# Reshaping a nanobody against phosphatidylethanolamine-binding protein

Target, phosphatidylethanolamine-binding protein: MPLTLSSPAFHHNEEIPQKYTCEGTEVSPPLDVSNPPEGTKSFALIVDDPDAPDPKAPKMTWIHWVFYNLPVNVSTIPEKSAAAPAGSLPGLNSWKKIGYGGPCPPIGQHRYFHKLYALDILLPDLKNPGKEKLLDAMKGHILEEATLIGLYQKRKH

Starting nanobody, numbered sequentially along the chain: QVQLQESGGGLVQAGGSLRLSCAASGNTSNIYEMGWYRQAPGKERELVASITSDGSTDYADSVKGRFTISRDNAKNTVYLQMNSLKPEDTAVYYCAADLEVYAEDGDFPAEYRRYWGQGTQVTVSS

Modelled complex:
């Protein structure tokens, strides 16, 4: 069975509930990890949106959440995990803050890629890395990756 | 950093009127849109009305014809005039402001950042 990332709050390619977005309380969504490959020592997560500012004319990827060194024995990441789930270390999002930032897309419906990486090492403290620094540190250590896509468009006014 | 201060909530009889105010302070230059949301006990927070910096408005169907949003750009303040109030309008009303966020070298808004007020209670008695 492949490494799988899922959520009890939304299915793959389905809408993220308002609770987890800028239009609600903006807490992090709950996530479940299953089938980690043999040799996994830790997990990392990067949540990003390649559709900024407009899915019909995307210009950049906006980073919503970064964390790493999630313990291998964790199968459930609860909602409202603040900067990072217990036992893990946080990184920087594109608002230049640690922790989760909820979907708040300017135009249209965006895709929010929750990318989970199973790593064969435990990384040193990278001191609030951004996506690129974390990817560089993971180079050569990724055993498997899994993706959960949530969708969101700001409610019609 | 933006702070939102709401005022004007209270208790009113059905058929009555209230006017809510929300003043924004801090770094307000990038505010694109301001609006009012409401949340009744046990329900999700829902949009009531919003207004963009260029004056475009939007209303929930349940309040059209009864509520009017307006904006004073010089004061960075939005108002919600609520007329013909019904018991179903009872909720905590929250002001929200969406600020444009630009990428470091970008000249386009890549994302929004939303700020919320603390909320003001509106109670409509029958």
């Amino acid at each position: 069975m492949p490494l799988t990332l899922s959520s009890p709050a939304f299915h793959h390619n389905e809408e993220i509930p308002q609770k987890y977005t800028c239009e609600g309380t903006e807490v992090s969504p709950p996530l479940d990890v299953s089938n980690p490959p043999e040799g996994t020592k830790s997990f990392a997560l990067i949540v990003d949106d390649p559709d900024a500012p407009d899915p019909k004319a995307p210009k950049m990827t906006w980073i919503h959440w970064v964390f790493y060194n999630l313990p291998v024995n964790v199968s459930t990441i609860p909602e409202k995990s603040a900067a990072a789930p217990a036992g893990s270390l946080p990184g920087l999002n594109s608002w230049k803050k640690i922790g989760y930032g909820g979907p708040c897309p300017p135009i249209g419906q965006h895709r929010y890629f929750h990318k989970l990486y199973a790593l064969d090492i435990l990384l040193p403290d990278l001191k609030n890395p951004g996506k690129e620094k974390l990817l560089d540190a993971m180079k050569g250590h990724i055993l498997e990756e899994a993706t959960l896509i949530g969708l969101y468009q700001k409610r019609k006014h | 950093q933006v702070q939102l201060q709401e005022s004007g909530g209270g208790l009113v009889q059905a058929g009555g009127s209230l006017r809510l105010s929300c003043a924004a302070s801090g770094n307000t230059s990038n505010i694109y849109e301001m609006g009012w949301y409401r949340q009744a006990p046990g329900k999700e927070r829902e949009l009531v009305a919003s207004i963009t910096s260029d004056g475009s408005t939007d209303y929930a169907d349940s309040v059209k014809g009864r509520f009017t949003i307006s904006r004073d750009n010089a004061k960075n303040t939005v108002y919600l005039q609520m007329n013909s109030l019904k018991p179903e309008d009872t909720a905590v009303y929250y002001c929200a402001a969406d600020l444009e966020v630009y990428a470091e070298d970008g000249d386009f808004p890549a994302e929004y950042r939303r700020y919320w007020g603390q909320g003001t209670q509106v109670t409509v008695s029958s």

All structures and effects on binding described here are computed, not measured.

## Mutant 1

Q: In CDR3, the binder's E111 packs against target W62, W95 and C104, hydrogen-bonds to C104's backbone and lies near the similarly charged D49. What does E111->G do?

A: Predicted affinity is much lower, with no reliable docking. Losing the side chain's packing and hydrogen bond probably outweighs any relief from repulsion.

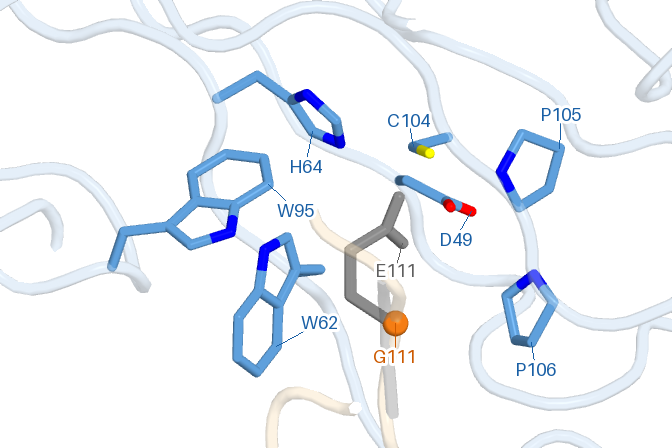
E111->G near target D49, W62 and W95, with the old side chain gray, the new orange and the target blue. Here and below, any dashes link polar atoms that lie close in one sampled model; the text counts only contacts that most of the models share.

## Mutant 2

Q: The binder's A103, in CDR3, rests against target M60. How does A103->P fare?

A: It is predicted to be helpful and becomes the incumbent. Proline keeps the M60 contact, so the gain may come from a stiffer loop.

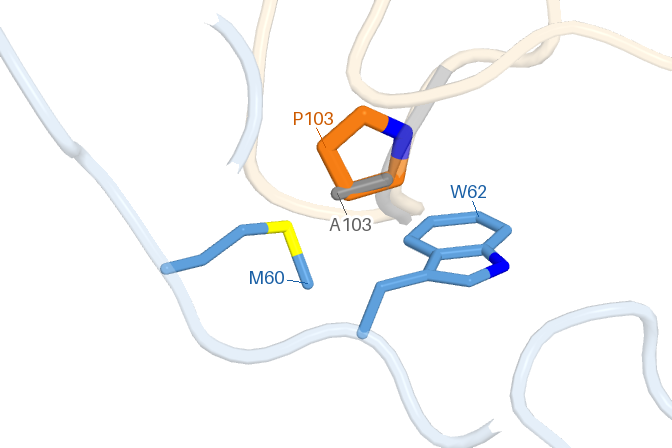
A103->P beside target M60 and W62.

## Mutant 3

Q: The binder's F108, in CDR3, lies against target P53, K59 and M60. What happens with F108->M?

A: The replacement is predicted to be very harmful, leaving the binding mode uncertain. Flexible methionine may be a poor substitute for a flat ring here.

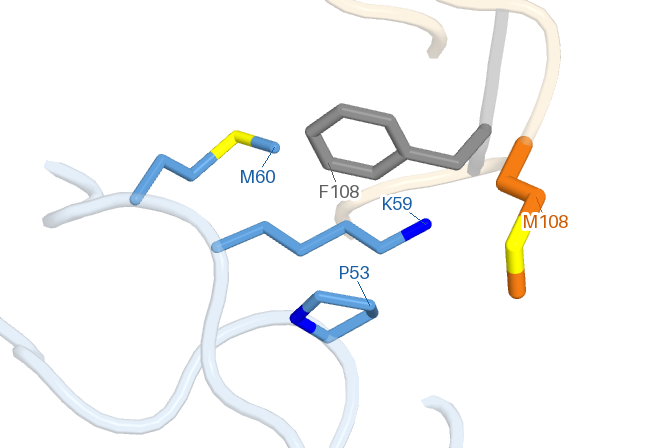
F108->M with target P53, K59 and M60.

## Mutant 4

Q: The binder's E33 (CDR1), Y59 (CDR2) and E104 (CDR3) graze target K154, H157 and K96 respectively, while A110 (CDR3) sits against M60 and W62. What about E33->D, Y59->R, E104->Q and A110->V together?

A: Predicted affinity is far lower. D33 and Q104 make no lasting contact, R59 still grazes H157, and V110 keeps alanine's partners, but binder F108 loses target M60. Valine may crowd its neighbor, though no replacement is isolated.

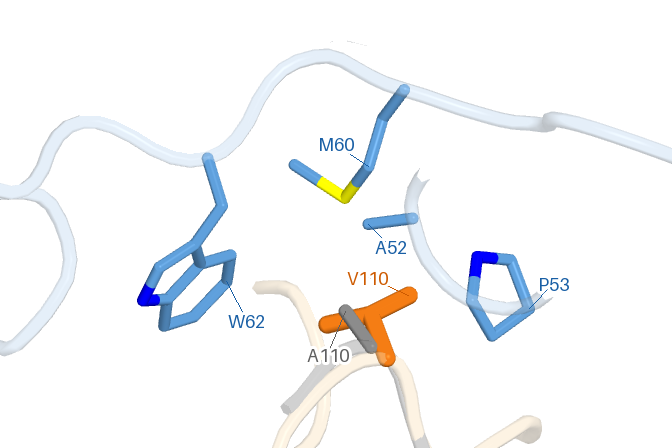
A110->V among target A52, P53, M60 and W62.

## Mutant 5

Q: What does F108->Y do where the binder's ring meets target P53, K59 and M60?

A: Predicted affinity is about the same, and the incumbent stays. Tyrosine keeps those contacts, although binder Y112 loses target K154. Set beside methionine, this suggests that the aromatic ring matters.

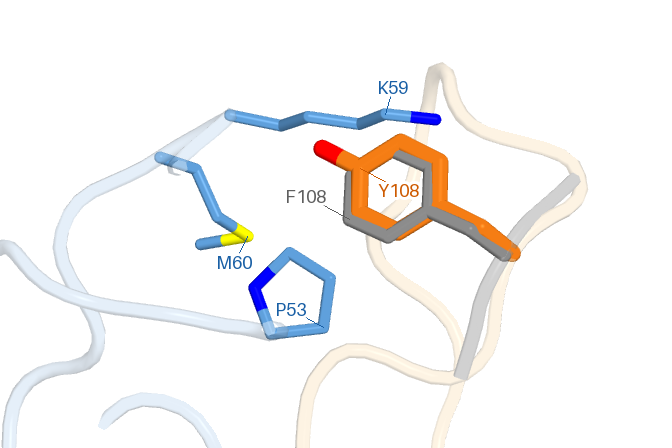
F108->Y with target P53, K59 and M60.

## Mutant 6

Q: The binder's A110 nestles against target M60 and W62. What is the effect of A110->I alone?

A: It is predicted to be very harmful. Isoleucine additionally reaches target A52 and P53, but binder F108 loses P53 and M60, and framework R45 loses its backbone hydrogen bond to target Q18. The extra bulk seems to displace a more valuable ring.

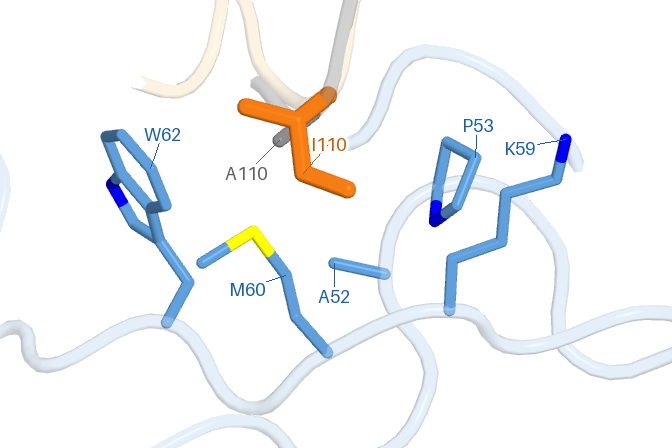
A110->I among target A52, P53, M60 and W62.

## Mutant 7

Q: The binder's P109, in CDR3, only brushes target P53 and P106. How does P109->Y turn out?

A: Predicted affinity is much lower, and no dependable complex emerges. Proline's light contacts hardly explain this; tyrosine may be too large or may alter the loop's shape.

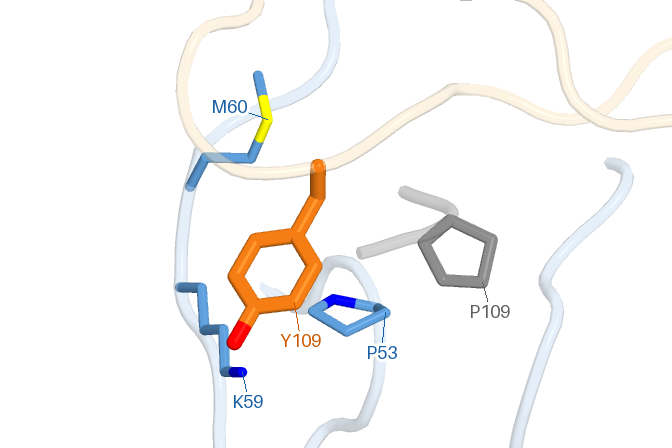
P109->Y overlaid on the incumbent's pose, near target P53, K59 and M60.

## Mutant 8

Q: In the binder's CDR3, D98 forms a salt bridge with target K154, E104 grazes K96, F108 covers P53, K59 and M60, and E111 meets W62, W95 and C104. What do D98->F, E104->Q, F108->M and E111->W do?

A: The set is predicted to be very harmful, with no trustworthy pose. F108->M could account for that alone, so little is learned about the others.

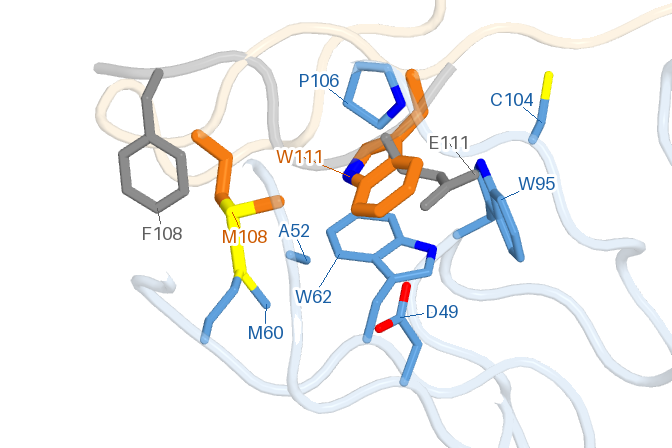
E111->W and F108->M with target M60, W62, W95 and C104.

## Mutant 9

Q: The binder's Y112, in CDR3, touches target C104, P106 and K154 and shares a backbone hydrogen bond with C104. What follows from Y112->W?

A: Predicted affinity is lower. Tryptophan retains these contacts, but binder R45 loses its bond to target Q18. The larger ring may shift the nanobody without adding anything.

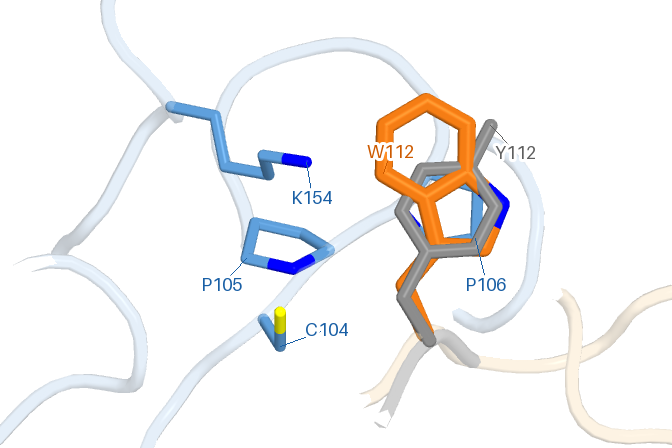
Y112->W beside target C104, P106 and K154.

## Mutant 10

Q: In the binder's CDR3, E100 and D107 have no stable partners, P109 brushes target P53 and P106, and R113 leans on W95 near the positive K97. What about E100->P, D107->L, P109->V and R113->K?

A: Together they are predicted to be harmless, but do not displace the incumbent. P100 and L107 remain unengaged, V109 brushes the same prolines, and K113 keeps W95 without sitting close to K97. Binder A110 loses target M60 and binder Y112 loses K154, so gains and losses may cancel.

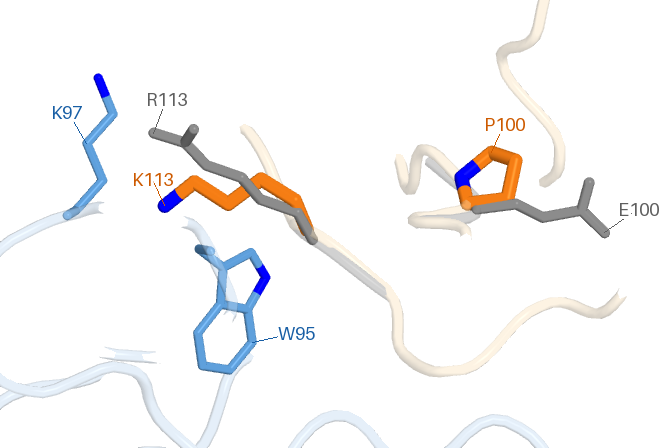
R113->K and E100->P with target W95 and K97.

## Mutant 11

Q: The binder's Y59 grazes target H157, D98 pairs with K154, A110 meets M60 and W62, and CDR3's R114 touches C22 near the positive K154. How do Y59->M, D98->A, A110->G and R114->Y fare?

A: Predicted affinity is lower. M59 still grazes H157, Y114 packs against C22, C104 and K154, and binder A60 gains H157. However, A98 loses the salt bridge and G110 only skims the target, either of which could outweigh the additions.

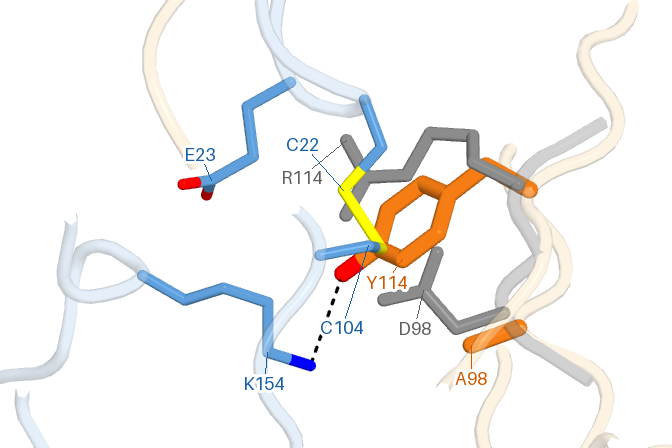
R114->Y and D98->A with target C22, C104 and K154.

## Mutant 12

Q: The binder's P109 sits lightly on target P53 and P106. What does P109->R do?

A: It is predicted to be very harmful, and the docking becomes unreliable. With tyrosine also disfavored and valine tolerated in a combination, size looks like the constraint.

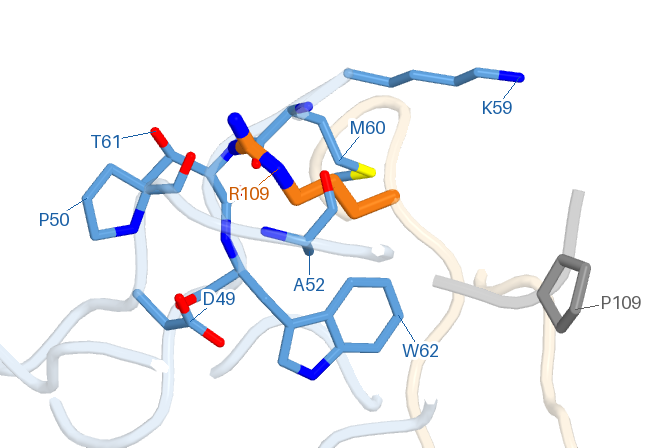
P109->R overlaid on the incumbent's pose, near target A52, K59, M60 and W62.

## Mutant 13

Q: The binder's E111 contacts target W62, W95 and C104, close to the acidic D49. What happens with E111->Y?

A: Predicted affinity is higher, making this the incumbent. Tyrosine hydrogen-bonds to the target's D49, H64 and Y112 and packs against A52, W62, H64, W95, C104, P105 and P106. A neutral ring with a polar tip apparently fills this pocket while turning repulsion into a bond. That seems to outweigh binder V101 losing target W95 and binder Y112 losing its backbone bond to target C104.

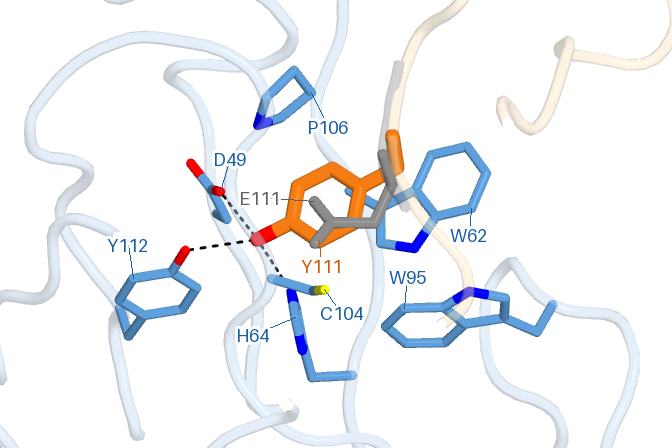
E111->Y among the target's D49, W62, H64, W95 and Y112.

## Mutant 14

Q: The binder's Y111 fills that pocket, bonding to the target's D49, H64 and Y112. What about Y111->I?

A: The replacement is predicted to be harmful. Isoleucine touches only W62, W95 and C104, without those hydrogen bonds. Binder Y112 regains its bond to target C104, but both it and R113 lose target W95, and A110 loses M60. Hydrophobicity alone appears insufficient.

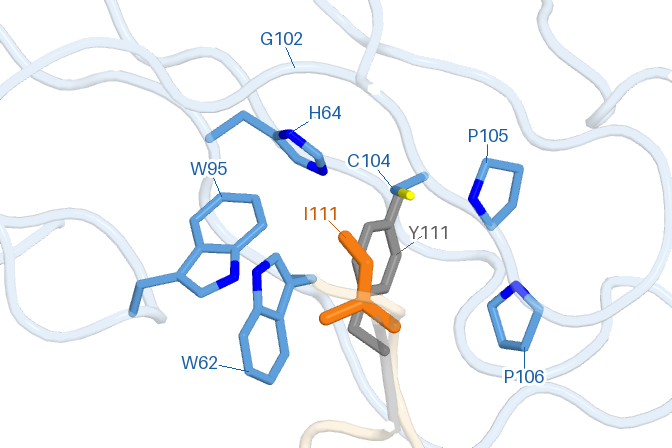
Y111->I among target W62, H64, W95 and C104.

## Mutant 15

Q: The binder's D98 pairs with target K154, F108 covers P53, K59 and M60, and Y111 occupies the pocket. Binder Y112 touches target C104 and P106, its backbone bonding to W95. What do D98->Y, F108->H, Y111->H and Y112->H do?

A: Predicted affinity is far lower, with no convincing pose. The salt bridge is removed and three rings shrink at once, so the cause cannot be singled out.

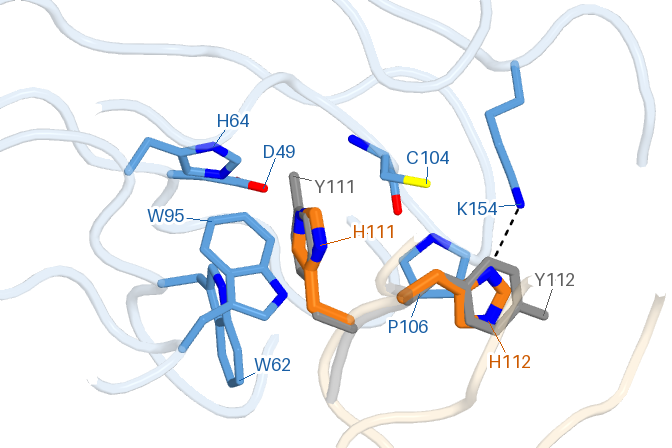
Y111->H and Y112->H with target D49, W62, W95 and C104.

## Mutant 16

Q: The binder's D58 (CDR2) grazes target K156, V101 (CDR3) touches W62, Y111 bonds to D49 in the pocket, and R114 meets C22. How do D58->E, V101->L, Y111->D and R114->N fare?

A: The combination is predicted to be very harmful, and its placement is uncertain. Aspartate would underfill the pocket and bring negative charge back near D49, a plausible cause that is not tested separately.

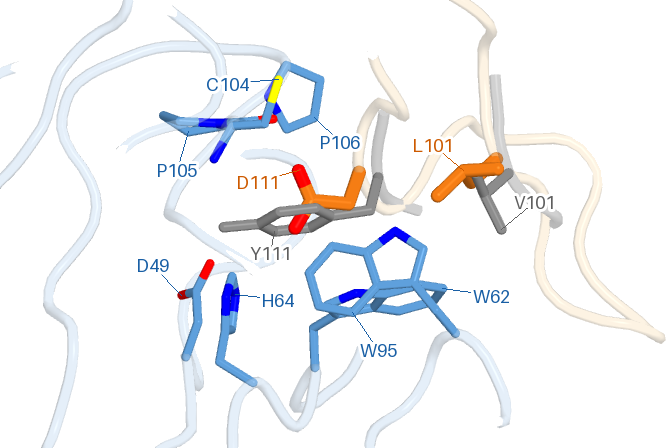
Y111->D and V101->L with target D49, W62, H64 and W95.

## Mutant 17

Q: In the binder's CDR3, L99 and E100 lack steady partners, Y112 contacts target W95, C104 and P106, and R113 leans on W95 near K97. What about L99->G, E100->A, Y112->T and R113->K?

A: Predicted affinity is higher, and this becomes the incumbent. G99 and A100 stay unengaged. T112 keeps the backbone bond to W95, packs against C104 and adds a hydrogen bond to C104's backbone. K113 retains W95 without lying close to K97, and binder Y32 in CDR1 gains a hydrogen bond to target K154. The new bonds and reduced repulsion may all contribute, but no single replacement can be credited.

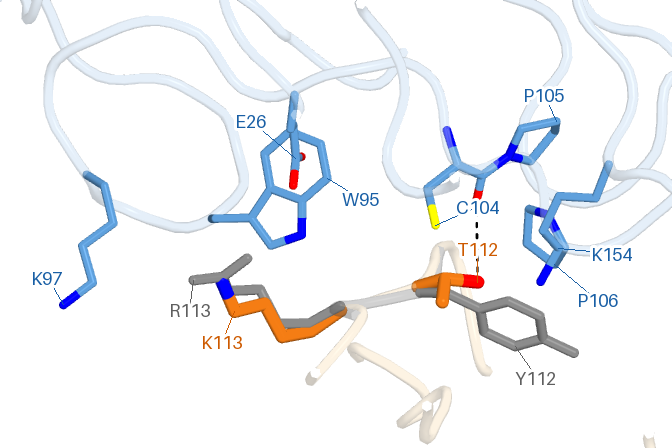
Y112->T and R113->K with target W95, K97 and C104.

## What the predictions favor

The best design is mutant 17, which carries L99->G, E100->A, A103->P, E111->Y, Y112->T and R113->K. Its modelled interface is confident, and its predicted affinity is much higher than at the start.

Final nanobody: QVQLQESGGGLVQAGGSLRLSCAASGNTSNIYEMGWYRQAPGKERELVASITSDGSTDYADSVKGRFTISRDNAKNTVYLQMNSLKPEDTAVYYCAADGAVYPEDGDFPAYTKRYWGQGTQVTVSS

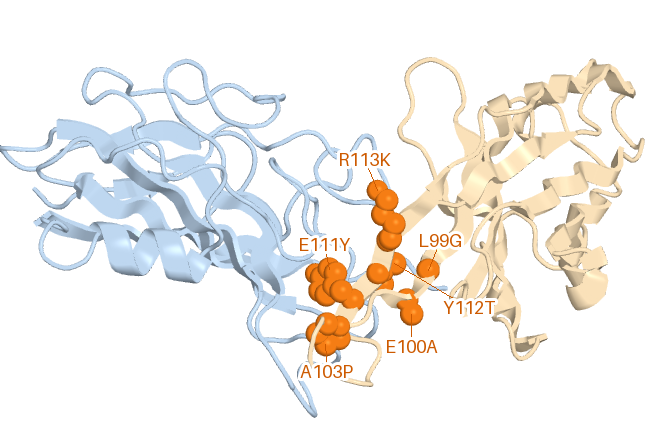
The final complex, with the target pale blue, the binder pale orange and the changed side chains as orange spheres.

The predictions favor an interface centered on CDR3. Binder position 111 wants tyrosine, with its ring against target W62 and W95 and its hydroxyl toward D49 and H64. Position 108 wants phenylalanine or tyrosine over target K59 and M60, alongside a compact residue at 109, alanine at 110 and proline at 103.

With less certainty, since they change only in combinations, the predictions also favor binder D98 opposite target K154, T112 bonding to C104 and K113 against W95.

Avoid glycine or isoleucine at binder position 111, and probably negative charge there too. Methionine at 108, tyrosine or arginine at 109, isoleucine at 110 and tryptophan at 112 are each predicted to weaken binding.